Researcher: The target is a bacterial zinc finger CHC2-type domain-containing protein: MNEIDLQKLDRTSPIIQVAIELGIKVQGNMAQCFRNAGHPTADATMTLFFDIARNAFFCKTCREVGGSVIDLVSQYRNLSREEAIAWLAHRSEFDMLMRDRYHGKGRKKR

The starting nanobody, numbered sequentially rather than by an antibody scheme, is: DVQLVESGGGLVQPGGSLRLSCAASESIFRNYPMAWYRQGPGEQRELVAVIYNPETSKYADSVKGRFTISRDNAKNMVYLLMSNLRPEDTAVYYCNRGISAPWGQGTQVTVSS

The predicted pose of the binder on its target:
Amino acid sequence: MNEIDLQKLDRTSPIIQVAIELGIKVQGNMAQCFRNAGHPTADATMTLFFDIARNAFFCKTCREVGGSVIDLVSQYRNLSREEAIAWLAHRSEFDMLMRDRYHGKGRKKR
Amino acid sequence: DVQLVESGGGLVQPGGSLRLSCAASESIFRNYPMAWYRQGPGEQRELVAVIYNPETSKYADSVKGRFTISRDNAKNMVYLLMSNLRPEDTAVYYCNRGISAPWGQGTQVTVSS
């Protein structure tokens, strides 16, 4: 997949929305890290941060947890990079189909 | 090689309920969002509901509050619980993971007084 295709995928995959779709319990721009077994202290703390402007995430405690929205899907679901890209492409297709109905595709009558 | 088999359709009166089932032949589907579509008489196929994980789903406005999509990943099953059915819900219902994937035969739902 070339860089232009990856940029389009990134633009159609808002990281907060993807995190929620994955099953991550997001509060504001934070969540509990999904790699808690590697944390040295009490694990109720929200250490996972989502940078909406960069469409990226990181854990302030676990240096291995972080990256792009592709990395989020890959790390959270234990998927290869190609599988994570496919996951995102399928969700983007569903979003597009839902938007097309609201843009008047289902309003032909009248 | 992956096959999707829809079932559970039938004839029901307005206000009735049905549960549709979608059986997948491969466990790979549990890693992906799954959807129900429907195609009414003379209509184009339309997306009805999507499930991303057991707690996160989206619905077309026409079915919100009446339909519930769910999945059982251990059994590779996806369900659509339809309540308070209306004549305009009459359609062949299909499950799929995306429009470019192969379609099953679907299951007919007919809502008629």
């Amino acid at each position: 997949m070339n860089e232009i295709d990856l940029q389009k995928l990134d633009r159609t995959s808002p990281i907060i929305q993807v995190a929620i779709e994955l099953g991550i319990k997001v509060q504001g721009n934070m969540a509990q890290c999904f790699r808690n077994a590697g944390h040295p202290t009490a694990d109720a703390t929200m250490t996972l941060f989502f940078d909406i402007a960069r469409n990226a995430f990181f854990c302030k405690t676990c240096r291995e947890v972080g990256g792009s929205v592709i990395d989020l899907v890959s790390q959270y679901r234990n998927l290869s990079r190609e599988e994570a890209i496919a996951w995102l492409a399928h969700r983007s297709e569903f979003d597009m189909l839902m938007r097309d109905r609201y843009h008047g595709k289902g309003r032909k009558k009248r | 090689d992956v096959q999707l088999v829809e079932s559970g359709g039938g004839l029901v009166q307005p206000g009735g309920s049905l549960r549709l089932s979608c059986a997948a032949s491969e466990s790979i589907f549990r890693n992906y969002p799954m959807a129900w579509y429907r195609q009414g008489p003379g209509e184009q196929r339309e997306l009805v509901a999507v499930i991303y994980n057991p707690e996160t789903s989206k619905y077309a406005d026409s079915v919100k509050g009446r339909f519930t999509i769910s999945r059982d990943n251990a059994k590779n099953m996806v369900y659509l619980l339809m309540s308070n059915l209306r004549p305009e819900d009459t359609a062949v219902y299909y499950c799929n993971r995306g429009i470019s994937a192969p379609w099953g035969q679907g299951t007919q739902v007919t809502v008629s007084s």

Modeller: All structures and binding outcomes here are computed predictions, not measurements.

Researcher: Binder Y52 rests against target E21. Hypothetically, would Y52D make binding worse or better?

Modeller: Far worse, by prediction, and no reliable pose emerges. Aspartate probably sacrifices the ring's packing and brings negative charge beside the acidic E21.

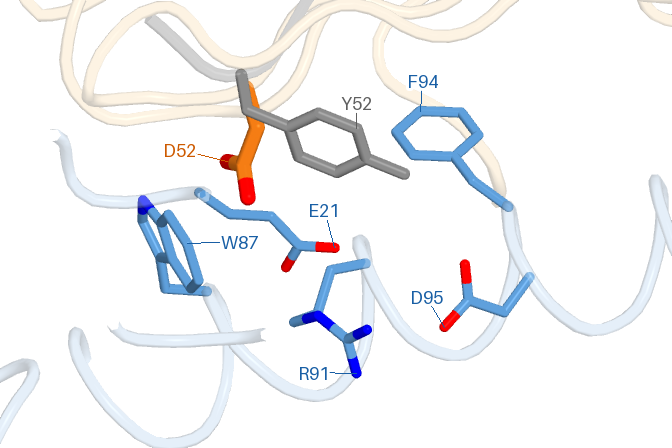
Y52D is overlaid on the earlier pose, with the old side chain gray, the new one orange and target residues, including E21 and R91, blue. Each close-up shows one of several predicted models, with close polar atoms joined by dashes; a bond that most other predictions lack is treated as absent in the text.

Researcher: Binder P33 touches target W87 and F94, while V50 meets target F94 and T56 target E21. If we make P33I, V50D and T56V, do we lose affinity?

Modeller: Yes, predicted affinity falls sharply, leaving the pose uncertain. Burying aspartate against target F94 could be costly, though these substitutions aren't separated.

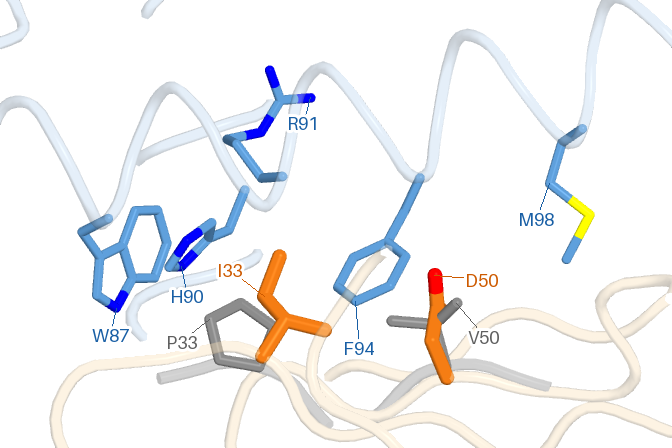
P33I and V50D are overlaid on the earlier pose near target W87 and F94.

Researcher: Binder Y59 grazes target M98, and G98 target E93 and F94. Binder I99 contacts E93 through packing and a backbone hydrogen bond. Does a Y59F, G98S, I99F variant retain, exceed or fall short of the starting binding?

Modeller: It exceeds it in the prediction, becoming the best design so far. In CDR3, S98 now meets target H90, and F99 lies against target L97 while keeping the backbone bond. Binder F59 remains peripheral. Fuller coverage of this helix may explain the joint gain.

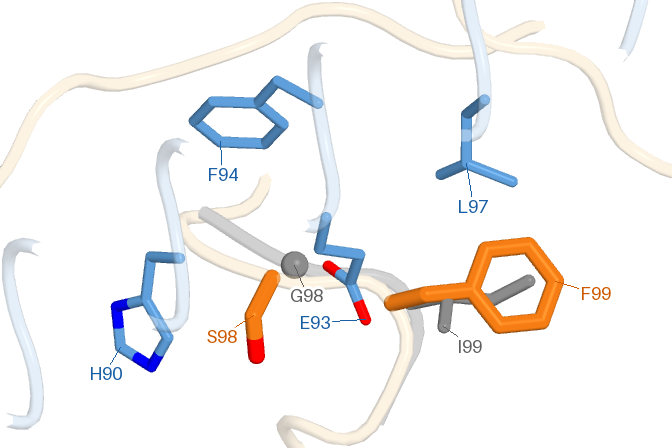
G98S and I99F appear with target H90, E93, F94 and L97.

Researcher: On that design, does Y52K, replacing the ring against target E21, improve binding, or is it a liability?

Modeller: It's a large predicted liability, with no dependable pose. Lysine could pair with glutamate, so charge matching apparently cannot replace the tyrosine's fit.

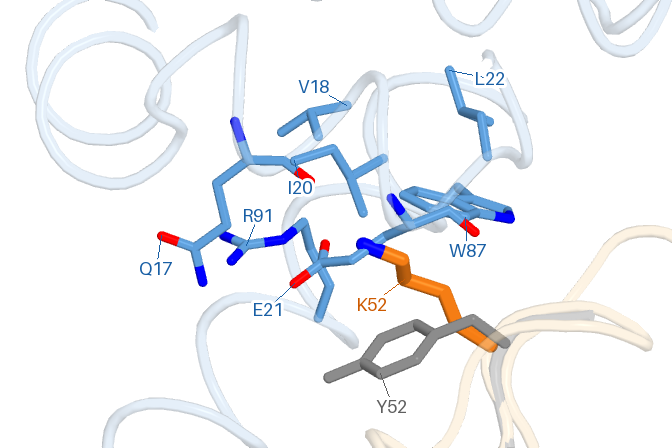
Y52K is overlaid on the earlier pose near target E21, W87 and R91.

Researcher: Would Y52D, again removing the ring beside target E21, make this updated binder worse or better?

Modeller: Far worse, as modelled, and it cannot be placed reliably. The carried substitutions don't appear to compensate for losing tyrosine.

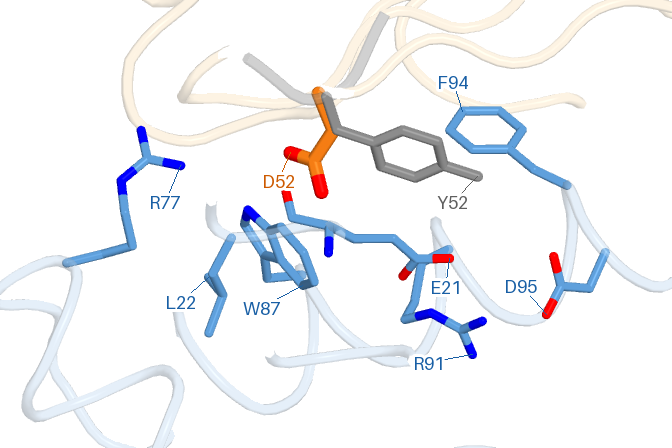
Y52D is overlaid on the earlier pose near target E21, R77 and D95.

Researcher: Binder S100, in CDR3, only brushes target E93. If we make S100N, do we lose affinity?

Modeller: No, we gain predicted affinity, and S100N carries forward. Asparagine also just brushes E93, but binder S98 now hydrogen-bonds to that glutamate, and binder R30's backbone to target R77. Binder P33 loses target F94. The benefit seems indirect, perhaps through loop positioning.

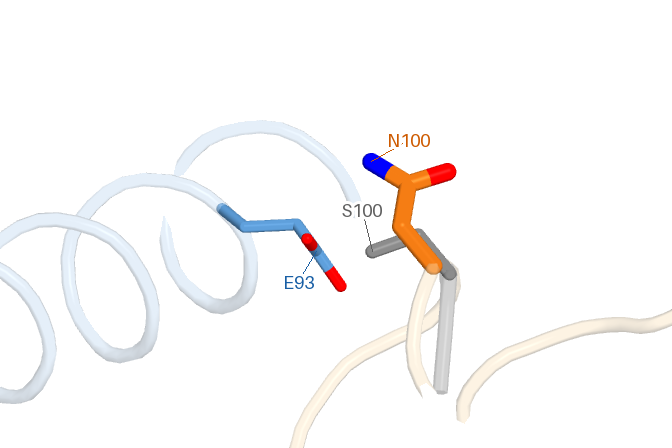
S100N appears beside target E93.

Researcher: Binder R30 bonds to target R77, Y32 lies on target A86, W87 and H90, and S98 engages target H90 and E93. Does combining R30K, Y32W and S98G retain, exceed or fall short of the best binding so far?

Modeller: Predicted binding falls short. Binder K30 has no stable contact, W32 trades target H90 for E83, and G98 makes a backbone bond to H90 but none to target E93. Binder R97 also stops packing against H90. Amid other shifts, a looser hold on this helix may be responsible.

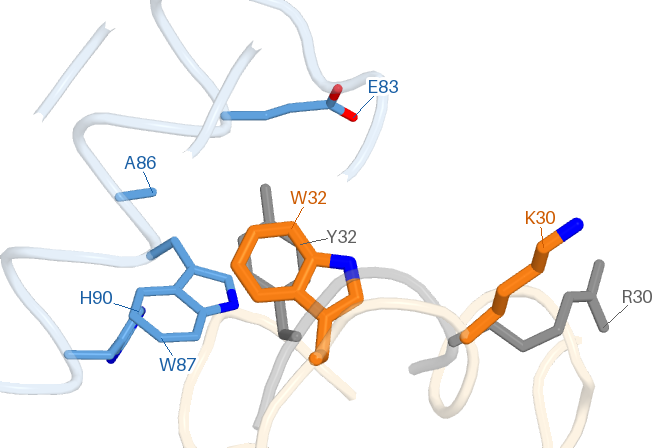
Y32W and R30K appear with target E83, A86, W87 and H90.

Researcher: Binder R97 leans on target H90. Does R97S improve binding, or is it a liability?

Modeller: It's a severe predicted liability. Serine's backbone bonds to H90, but binder S98 and F99 lose their bonds to target E93, and R30 its bond to target R77. The long arginine may both cover H90 and position CDR3.

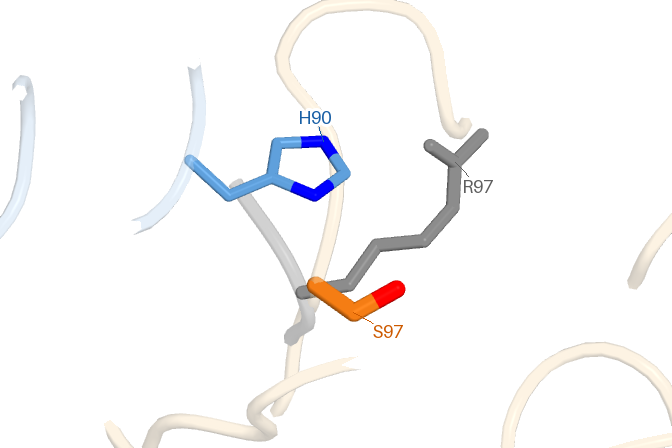
R97S appears beside target H90.

Researcher: Binder V50 touches target F94, F59 skims target M98, and S98 engages target H90 and E93. Would V50I, F59T and S98A make binding worse or better?

Modeller: Far worse in the prediction, without a trustworthy pose. Alanine lacks serine's hydrogen-bonding hydroxyl and isoleucine might crowd F94, but no single cause is isolated.

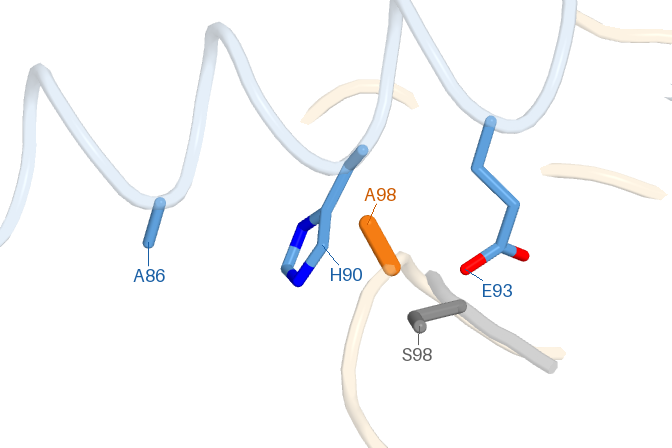
S98A is overlaid on the earlier pose near target A86, H90 and E93.

Researcher: Binder R30 and F99 make backbone bonds to target R77 and E93 respectively, and Y52 meets target E21. If we make R30Q, Y52S and F99K, do we lose affinity?

Modeller: Yes, expected affinity drops steeply, and the pose is unresolved. This fits the earlier tyrosine replacements, although the other substitutions may contribute.

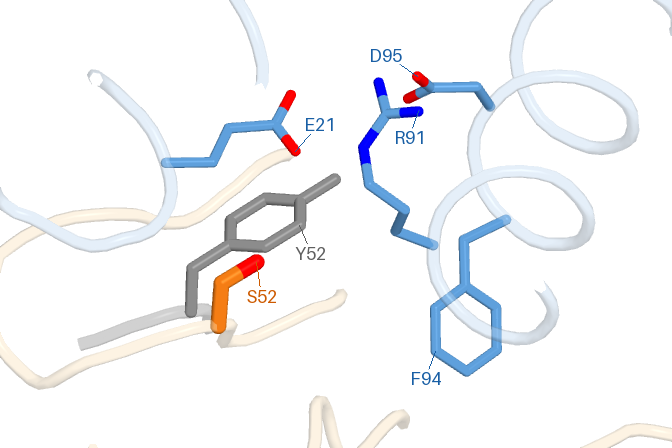
Y52S appears with target E21, R91, F94 and D95.

Researcher: Binder Y32 covers target A86, W87 and H90, P33 touches target W87, and T56 grazes target I20 and E21. Does combining Y32W, P33E and T56Y retain, exceed or fall short of the best binding so far?

Modeller: It falls far short, by prediction. Yet binder E33 forms a salt bridge with target R77 and a hydrogen bond to W87, while Y56 bonds to target Q17 and rests on I20 and E21. Binder W32 loses target A86, and the binder's R30 and R97 contacts lapse. The new bonds may not repay those losses and the removal of proline's rigidity.

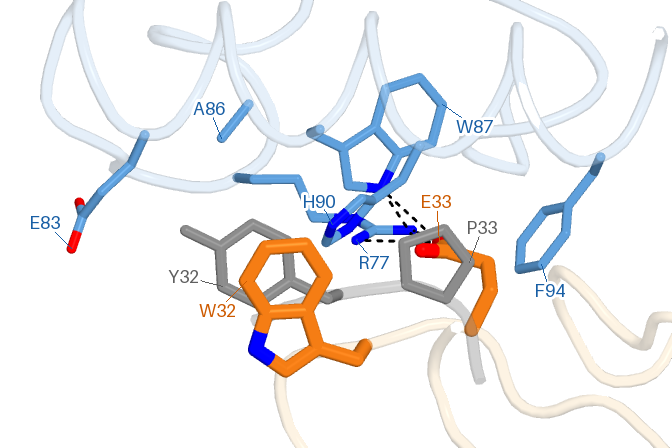
Y32W and P33E appear with target R77, W87 and H90.

Researcher: Binder N31 touches target L79, and S98 target H90 and E93. Binder K58 forms salt bridges with target E21 and D95, near the like-charged R91. Do N31L, K58Q and S98Y improve binding, or are they a liability?

Modeller: Together they're a major predicted liability, yielding no convincing pose. Glutamine cannot keep the salt bridges, and tyrosine may overfill serine's space.

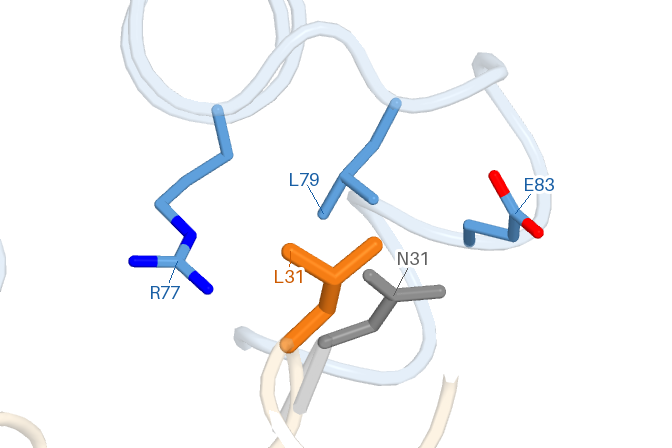
N31L is overlaid on the earlier pose near target R77, L79 and E83.

Researcher: Binder Y32 sits against target A86, W87 and H90. Hypothetically, would Y32F make binding worse or better?

Modeller: Better, as computed, making this the best design so far. Phenylalanine keeps those contacts and adds target E83. Binder N53 gains a bond to target I20's backbone, while R30 loses its bond to target R77. Without the hydroxyl, the ring may settle more easily on this largely nonpolar patch.

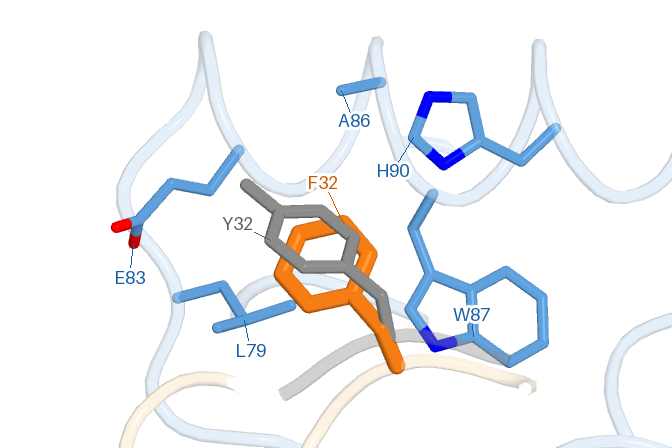
Y32F appears with target E83, A86, W87 and H90.

Researcher: Binder A101, in CDR3, has no lasting target contact. If we make A101G, do we lose affinity?

Modeller: No, predicted affinity is about the same, so alanine stays. Glycine also makes no stable contact, and binder F99's added packing against target E93 and L97 brings no evident benefit.

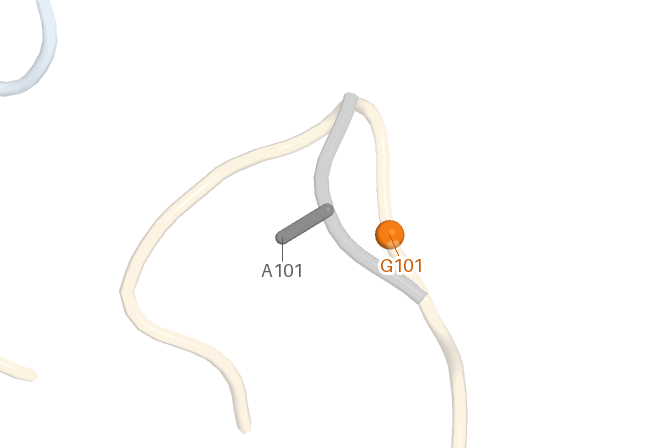
A101G appears with no target residue close enough to draw.

Researcher: Binder A35 abuts target F94. Does A35Y retain, exceed or fall short of the best binding so far?

Modeller: Modelled binding falls far short, with no credible pose. There is probably too little room for tyrosine against F94.

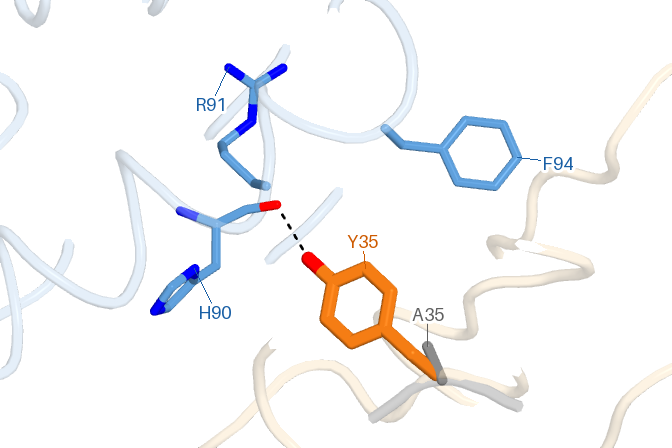
A35Y appears with target H90, R91 and F94.

Researcher: Binder P33 lies against target W87. Does P33R improve binding, or is it a liability?

Modeller: It's a large predicted liability, and the placement becomes uncertain. Compact, rigid proline likely suits the tryptophan's surface, consistent with the trials containing isoleucine or glutamate here.

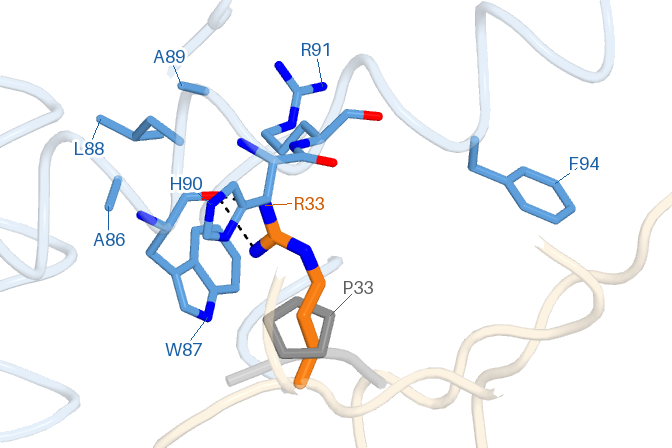
P33R appears with target W87, H90 and F94.

Researcher: Binder I28, in CDR1, scarcely reaches target E83. Would I28F make binding worse or better?

Modeller: Worse, by prediction. Phenylalanine finds no steady partner on the target, and the contacts don't explain the decline.

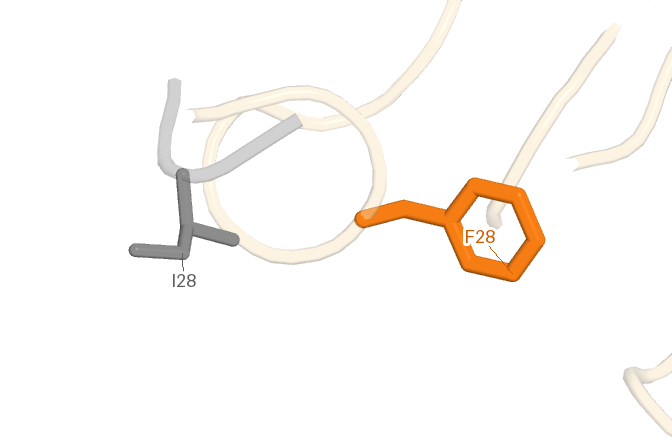
I28F appears with the old binder overlaid on the new pose and no target residue close enough to draw.

Researcher: Binder N31 contacts target L79 and W87, Y52 target E21 and R77, and R97 target H90, each through packing and a backbone bond. If we make N31R, Y52G and R97N, do we lose affinity?

Modeller: Yes, predicted affinity falls greatly, and no pose is well supported. Replacing binder Y52 or R97 alone is already costly, so both plausibly contribute.

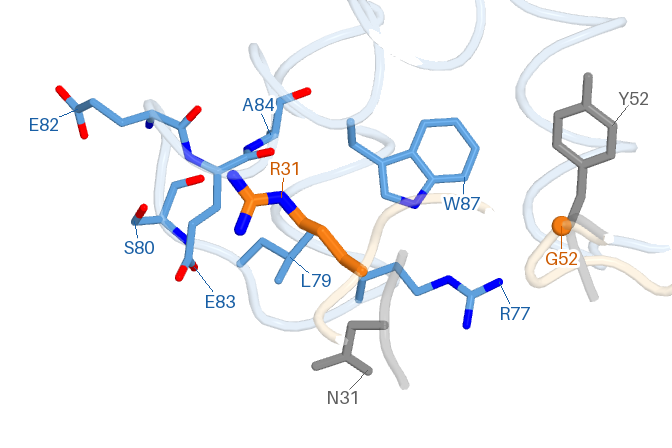
N31R and Y52G are overlaid on the earlier pose near target R77, L79 and W87.

Researcher: Which design is best overall?

Modeller: The one carrying Y32F, Y59F, G98S, I99F and S100N, with a confidently modelled interface and far better predicted binding than the start: DVQLVESGGGLVQPGGSLRLSCAASESIFRNFPMAWYRQGPGEQRELVAVIYNPETSKFADSVKGRFTISRDNAKNMVYLLMSNLRPEDTAVYYCNRSFNAPWGQGTQVTVSS

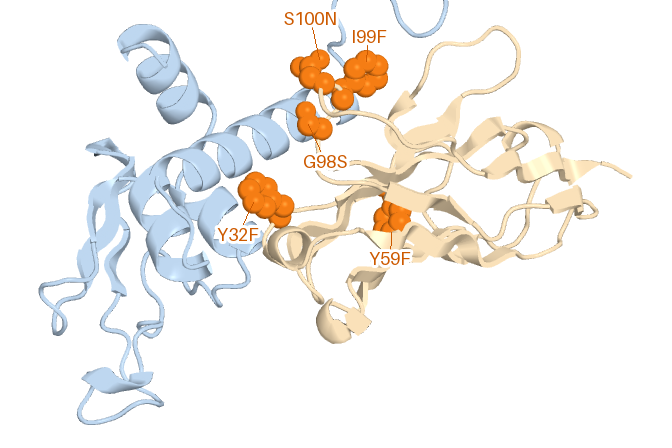
The final complex has the target pale blue, the binder pale orange and side chains differing from the start as orange spheres.

Researcher: What does this target want from a binder?

Modeller: The predictions favor a close fit along the target helix bearing W87, H90 and F94. On the binder, that means phenylalanine at 32, proline at 33 and a small residue at 35, with nonpolar L47 and V50 also against F94. In CDR2, they favor keeping Y52 against target E21. Binder N53's hydrogen bonds and K58's salt bridges accompany it, though neither is tested alone. In CDR3, they favor long R97 on target H90 and small, polar S98 bonding to target E93, alongside F99 and N100.

They argue against charged residues at binder positions 33 and 52, bulk at 35, phenylalanine at 28 and shortening R97. Extra contacts alone don't guarantee better predicted binding.